# A minibinder at the strand edge of an EutN/CcmL protein

A tyrosine sits on a helix of the bacterial ethanolamine utilization protein EutN/carboxysome structural protein CcmL, close to a strand whose backbone is open to pairing. Together they frame the target site for a 64-residue minibinder. Every structure and binding outcome here is a computational prediction from a model, not a measured result.

Target sequence: MIAATVIGKVWVSTKLKELPSGALVTVAPDSNKNEHIVALDPLGCGEGERVLLVTGSTASNYFSTPNKIIDALVVASIDHS

Starting binder: NPRERAGVRLERARRDPEDGLGFFRFRADSGTLYRLAVPAHSPADMEYAEEYALDMAVEFEANQ

Backbone model:
């Protein structure tokens, strides 16, 4: 799991049929804040929220039907406000 | 039957049957809100998923 911060939303003009519901977000990992990761976000996190990601096969297998397109997934949000 | 431990209280739980995810919202006495998505591929998984999510939220609160 990777700790990160949401830095923006990503909007796509065409959604693949096999993607689960949810927005795409750009996150910056705590370990390297210059790195930007695009993740699927079923939680609906906003800019500045602290999140945890799962990546790779863990992310792909998270749903009932494994989704090999998903390489990064938001699984937790921490909101101090 | 609400679940609460270490000042972290479950406020809401639901399962999305299409995606097979359990969604959990916890509130800490600190005021912090934790939201988690955990695999729950059948309704029977929700009890385990809730317990796992609470363990994570408690750990996050302890590390604040």
């Amino acid at each position: 799991m990777i700790a990160a911060t949401v830095i923006g939303k990503v909007w796509v003009s065409t959604k693949l049929k096999e993607l689960p519901s949810g927005a795409l977000v750009t996150v910056a990992p705590d370990s390297n804040k210059n790195e930007h990761i695009v993740a699927l976000d079923p939680l609906g996190c906003g800019e500045g929220e602290r999140v945890l990601l799962v990546t790779g096969s863990t992310a792909s297998n998270y749903f009932s039907t494994p989704n090999k397109i998903i390489d990064a997934l938001v699984v937790a949000s921490i909101d101090h406000s | 039957n609400p679940r609460e431990r270490a000042g972290v209280r479950l406020e809401r739980a639901r399962r999305d049957p299409e995606d097979g995810l359990g969604f959990f919202r916890f509130r800490a006495d600190s005021g912090t809100l934790y939201r988690l998505a955990v695999p729950a591929h059948s309704p029977a998984d929700m009890e385990y998923a809730e317990e796992y999510a609470l363990d994570m939220a408690v750990e996050f609160e302890a590390n604040q």

That tyrosine is the target's Y62. The binder's third strand runs past it, with L33, R35 and A37 making backbone hydrogen bonds to target D79, S77 and V75. The binder's second strand covers target P42 and L43, while its helix reaches target M1 and L52.

Each design is built from the best one so far, the incumbent, and its computed binding is compared with the incumbent's.

## The third strand beside target Y62

The first design carries P39L, replacing a third-strand proline that rests against target Y62. By the model, it is far less likely to bind. No reliable bound arrangement emerges, so we can only infer that proline's compact ring or rigid backbone matters here.

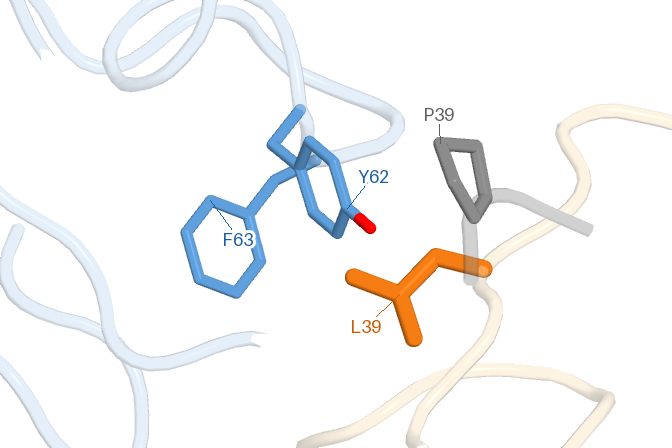
P39L laid onto the earlier design's pose, with the old side chain in gray, the new one in orange, and target Y62 and F63 in blue. Here and below, any dashes link polar atoms that lie close in one sampled model; a bond that most other predictions lack is treated as absent in the text.

One position back, V38F enlarges a valine that only grazes target Y62. The substitution is computed to be strongly unfavorable, and again the binder cannot be placed with confidence. The ring may be too bulky for the space, disturbing the interface or the binder's own fold.

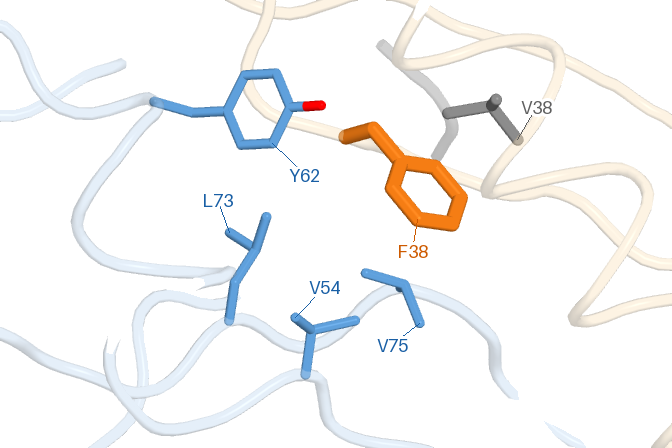
V38F with target V54, Y62, L73 and V75.

P39Y offers target Y62 an aromatic partner in place of the proline it touches. This is predicted to diminish binding sharply, and the starting design remains the incumbent. The model settles on no convincing complex. Aromatic rings can stack, but they need room and alignment that this spot may not offer.

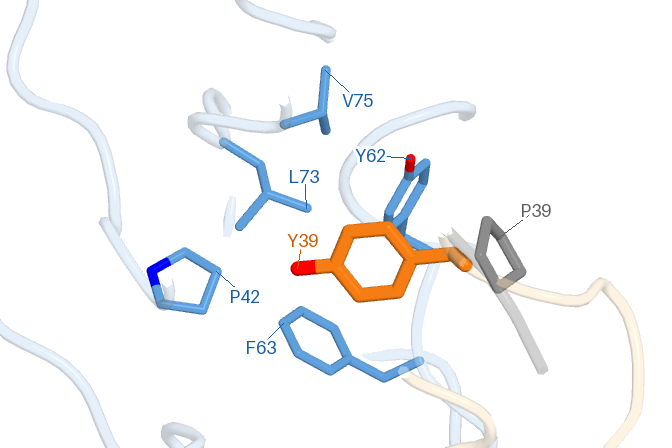
P39Y laid onto the earlier design's pose, among target P42, Y62, F63, L73 and V75.

## The paired strands and the loop at binder position 19

The next design combines R14Y, D19E and L36F. On the first strand, R14 has no lasting target contact. D19, in a loop, touches target P20 and F63 and shares a backbone hydrogen bond with target S64, while L36 on the third strand covers target A76.

The modelled interaction gets much stronger, and this design becomes the incumbent with all three substitutions. Each position keeps the same partners, or lack of them, so the contacts do not explain the gain. Phenylalanine may fill the space over the small alanine better, but its share cannot be separated out.

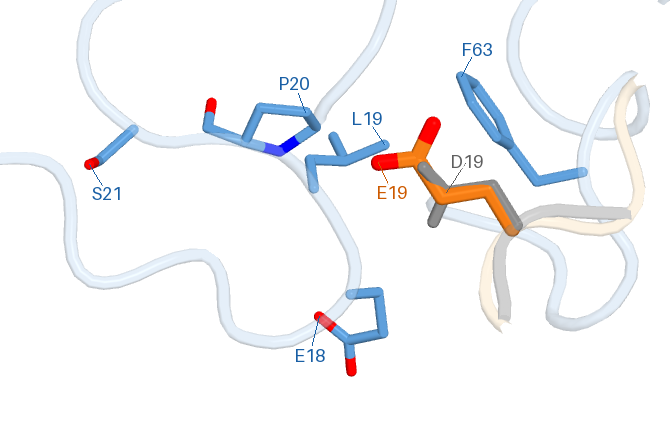
D19E beside target E18, L19, P20, S21 and F63.

F23Y, P39L and Q64N alter a second-strand ring lying on target P42 and L43, the proline against target Y62, and the terminal glutamine that hydrogen-bonds to target H80. Together they are computed to be unfavorable. Y23 keeps only target L43, L39 still meets target Y62, and N64 loses its hold. The binder's E19 also lets go of target P20, F63 and S64, suggesting that the disturbance spreads to the loop.

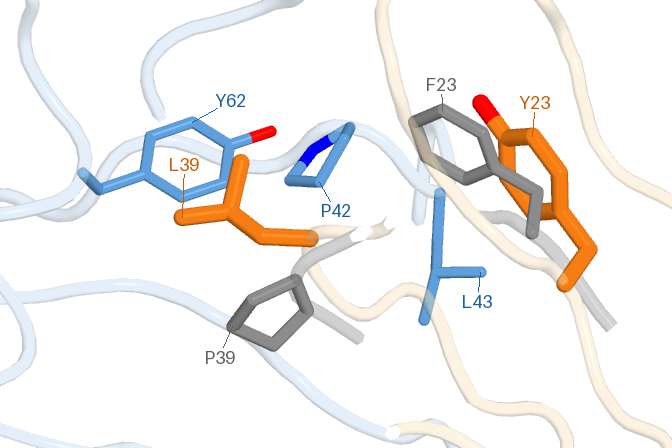
F23Y and P39L with target P42, L43 and Y62.

Another design brings together L33N, Y34S and M56V. On the third strand, L33 pairs with the backbone of target D79 and Y34 leans on target I78, while M56 reaches from the helix to target M1. Predicted binding falls steeply. N33 preserves the backbone bond, but S34 only brushes target S77 and I78, V56 makes no stable contact, and the binder's F60 leaves target L52. Lost hydrophobic cover is a plausible cause.

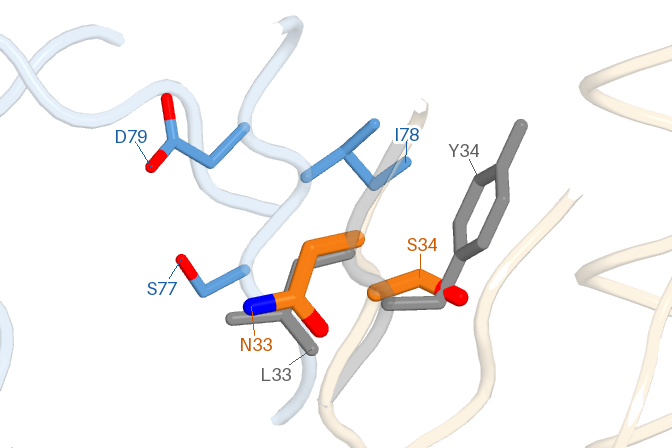
L33N and Y34S opposite target S77, I78 and D79.

E19D, made alone, shortens the acidic loop residue touching target P20 and F63, restoring the starting aspartate. The substitution is predicted to boost binding, and this design takes over as incumbent, retaining Y14 and F36. D19 keeps the existing contacts and adds a hydrogen bond to the backbone of target S21, so the shorter side chain may seat its carboxylate better. The earlier gain therefore probably comes from R14Y, L36F or both.

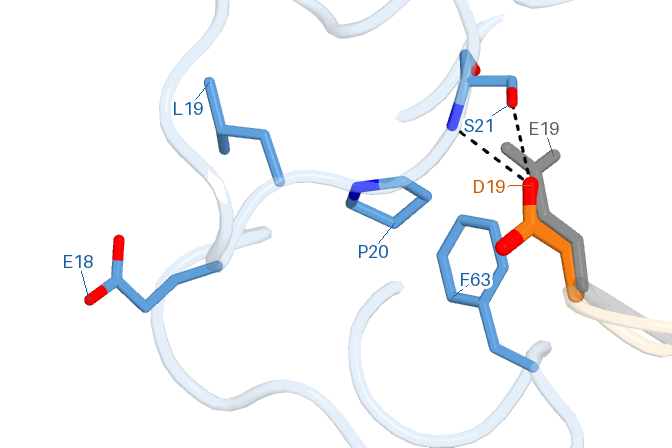
E19D near target E18, L19, P20, S21 and F63.

D19N removes the charge from that aspartate. It comes with F36L, which takes the ring off target A76, and M56F, at a methionine now only skimming target M1. The modelled interaction gets much weaker. N19 holds target F63 and S64 but loses P20 and S21, while L36 still covers target A76. F56 meets target L52, and the binder's F60 gives up that contact. A looser loop, a smaller residue at 36 and competing rings on the helix could each contribute.

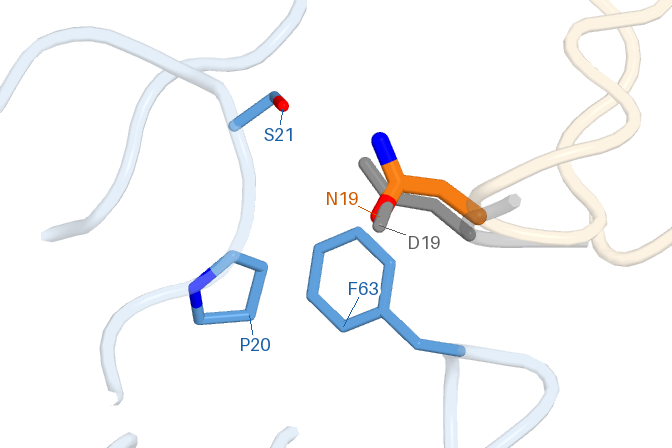
D19N with target P20, S21 and F63.

## The hydrophobic surface around target P42, L43 and Y62

L21G strips away a second-strand side chain nestled among target P42, Y62 and F63. Alongside it, F23Y adds a hydroxyl to the ring over target P42 and L43, and L33K places a positive charge at the residue paired with target D79. The model rates this design less likely to bind. Y23 and K33 retain those contacts, but G21 hardly reaches target F63, and the binder's D19 loses target P20 and S21. The missing leucine at 21 is the likeliest cause, though it is not tested alone here.

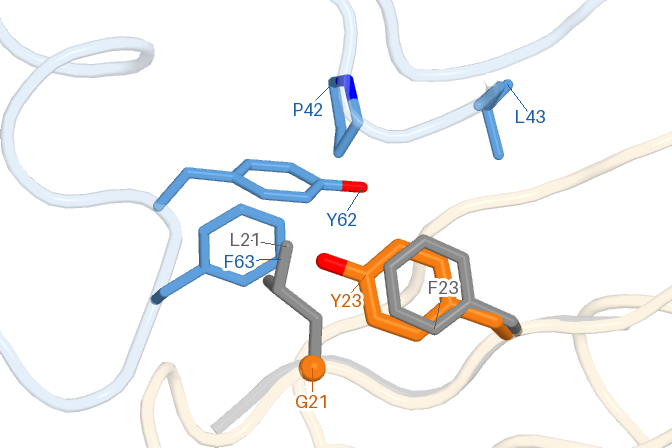
F23Y and L21G against target P42, L43, Y62 and F63.

F23L and F60L trade aromatic rings for leucines, the first over target P42 and L43, the second on the binder's helix against target L52 and I78. L33I joins them opposite target D79. The combination is predicted to diminish binding. L23 is left with glancing contacts, L60 keeps only target I78, and I33 maintains the backbone bond. Leucine may lack the reach needed at one or both of the aromatic positions.

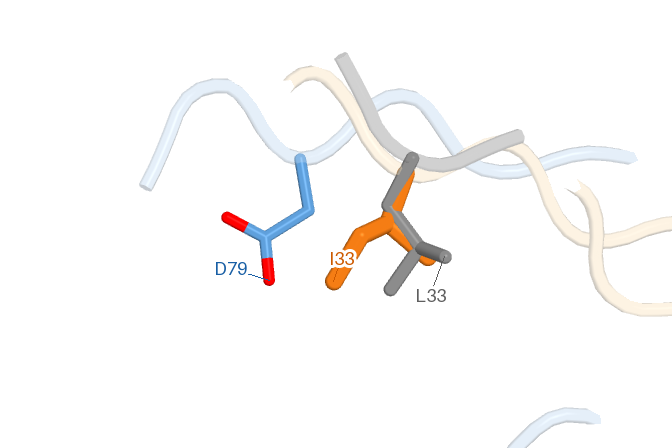
L33I across from target D79.

L21V, A37I and F60P change the leucine among target P42, Y62 and F63, the third-strand alanine that touches target L43 and bonds to Y62 and V75, and the ring on target L52 and I78. The computed effect is unfavorable. I37 keeps its backbone bonds and touches more of the target, but V21 retains only target F63 and P60 has no persistent contact. Proline may also distort the end of the helix, which would fit the binder's Q64 losing its hydrogen bond to target H80.

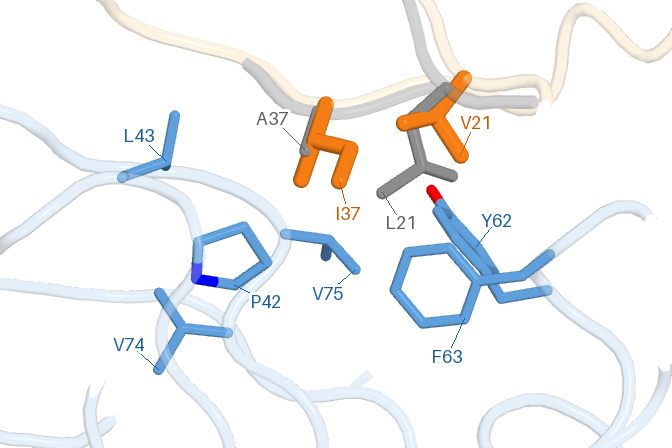
A37I and L21V amid target P42, L43, Y62, F63, V74 and V75.

P39F puts a phenyl ring where the proline meets target Y62. The design is far less likely to bind, by the model. F39 still touches the tyrosine, and the binder's D19 gains a hydrogen bond to it. However, D19 and L21 both lose target F63, and D19's backbone bond to target S64 goes. Taken with the leucine and tyrosine variants, this suggests that a large residue at 39 keeps the binder from seating properly.

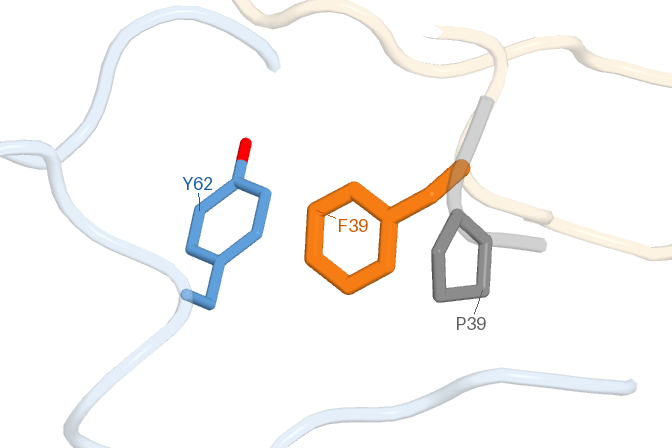
P39F next to target Y62.

## Around the target's S21 and F63 loops

On the first strand, D16E lengthens an aspartate in marginal contact with target S21. Predicted binding is essentially unchanged, so the incumbent stays. E16 finds no regular partner on the target, consistent with a peripheral position that accepts either acid.

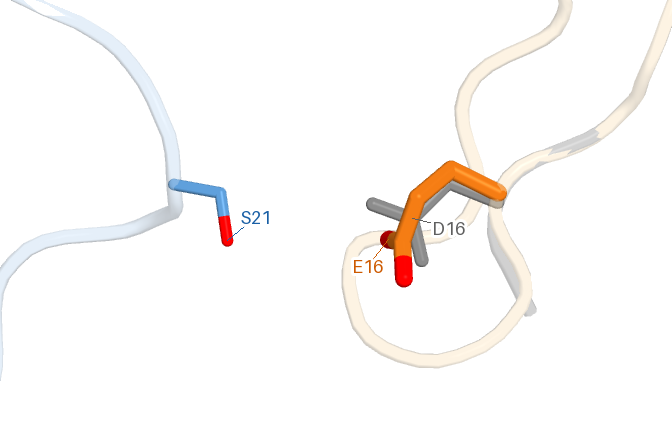
D16E near target S21.

L21N puts a polar amide of similar size in place of the leucine among target P42, Y62 and F63. On its own, it makes the modelled interaction much weaker. N21 touches only target F63, the binder's D19 loses target P20 and S21, and the binder's H41 loses its bond to the backbone of target Y62. Burying an amide in a nonpolar patch is probably costly, and the neighboring loops seem to depend on this packing.

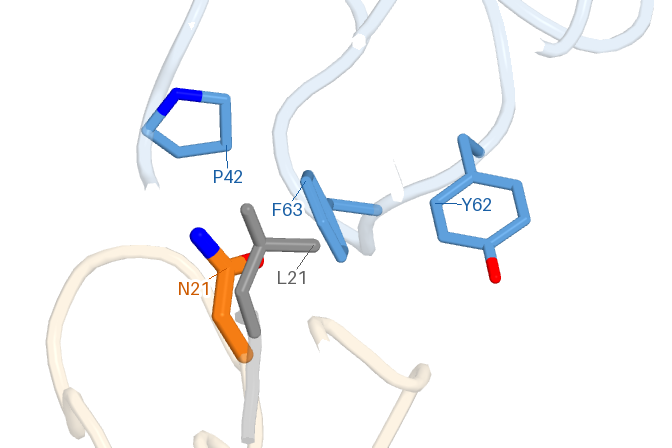
L21N with target P42, Y62 and F63.

## The target's tail and the interface rim

L33K now appears alone, at the third-strand residue whose backbone pairs with target D79. The model finds it about as likely to bind as the incumbent, and it is not carried forward. K33 keeps the backbone bond and lies against that aspartate without forming a salt bridge. The position seems to contribute mainly through its backbone.

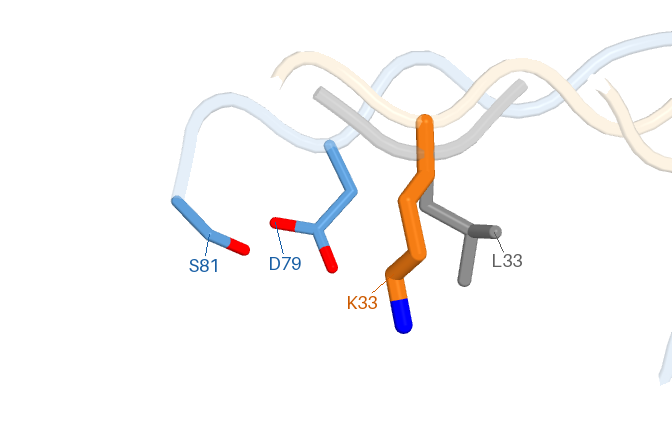
L33K beside target D79 and S81.

Next door, T32I removes the hydroxyl from a threonine that touches and hydrogen-bonds to target H80. The substitution is computed to be roughly neutral, and the incumbent stands. I32 still contacts the histidine, but the hydrogen bonds to it from binder positions 32 and 64 both disappear. They may be worth little at an edge where water can replace them.

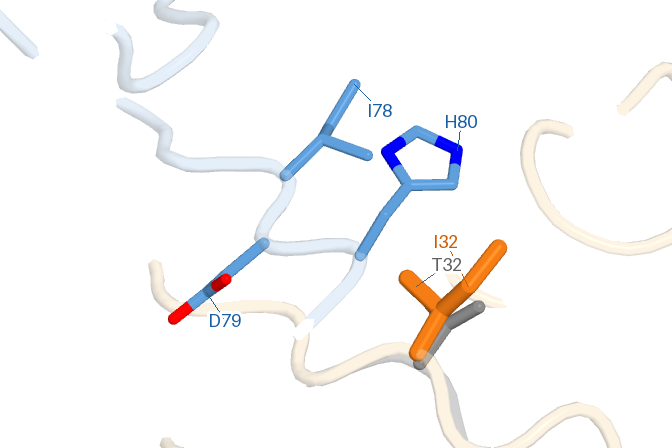
T32I with target I78, D79 and H80.

H41D replaces a loop histidine that bonds to the backbone of target Y62 and F63 and rests against target F63 and S64. The modelled interaction holds about level, leaving the incumbent in place. D41 instead hydrogen-bonds to target S64, while the binder's L21 loses target P42 and its M56 gains target M1. The new contacts may offset the losses, or the histidine may simply add little.

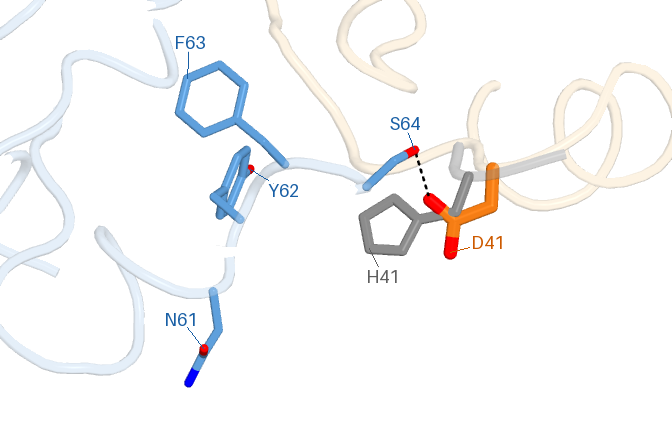
H41D alongside target N61, Y62, F63 and S64.

D19E, L33I and F36L together alter the loop aspartate at target P20, S21 and F63, the leucine paired with target D79, and the ring over target A76. This design is predicted to bind less well. All three positions keep their partners, including the bond to target S21. Elsewhere, the binder's G31 gains a backbone bond to target S81 and its F60 loses target I78. The contacts explain little, but the result fits the earlier preference for aspartate at 19, which that S21 bond alone evidently cannot account for.

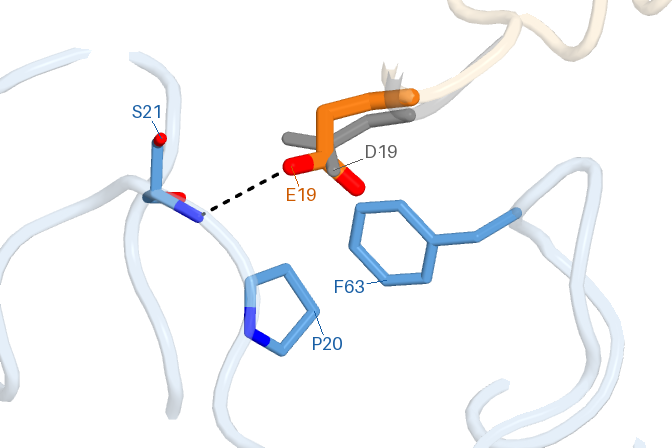
D19E against target P20, S21 and F63.

T32W sets a bulky indole where threonine hydrogen-bonds to target H80. The predicted likelihood of binding hardly moves, and the substitution is not kept. W32 spreads over target I78, D79 and H80, and the binder's S30 gains a backbone bond to the histidine as Q64 loses its hydrogen bond there. Extra contact at this edge appears to bring little net benefit.

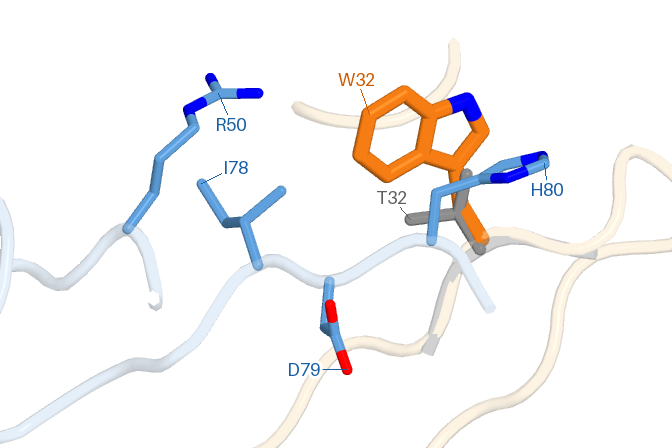
T32W with target R50, I78, D79 and H80.

## The interface as a whole

The best design overall is the one left by E19D. It differs from the start by R14Y and L36F, and the model finds it far more likely to bind, with a confidently predicted interface.

Its sequence: NPRERAGVRLERAYRDPEDGLGFFRFRADSGTLYRFAVPAHSPADMEYAEEYALDMAVEFEANQ

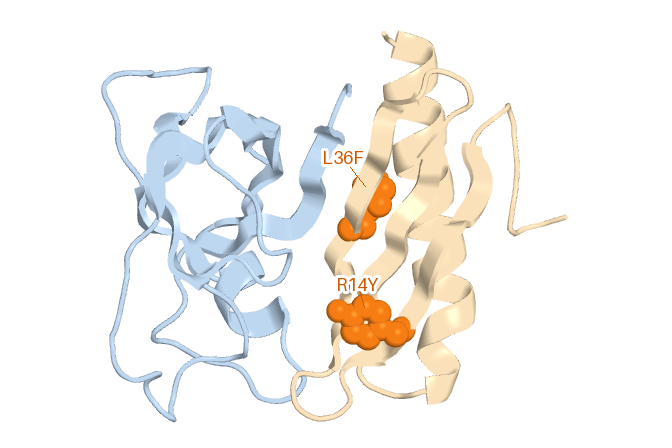
The whole final complex, with the target in pale blue, the binder in pale orange, and the side chains that differ from the start, Y14 and F36, as orange spheres.

The predictions favor a binder that pairs a strand with target V75, S77 and D79 and surrounds that pairing with hydrophobic side chains. On the binder, that means proline at 39 against target Y62 and leucine at 21 among target P42, Y62 and F63. In the adjoining loop, aspartate is preferred to glutamate at 19. Single substitutions support each of these choices.

Aromatic residues at binder positions 23, 34, 36 and 60 also appear favored, although that evidence comes from combined substitutions, and the benefit of F36 is never cleanly separated from that of Y14. The binder's R35 forms a salt bridge with target E49 but is never varied. Binder positions 16, 32, 33 and 41 tolerate the single substitutions tried.

The predictions argue against bulky residues at binder positions 38 and 39, a small or polar residue at 21, and combinations that trim the aromatic cover over target P42, L43, L52 and I78.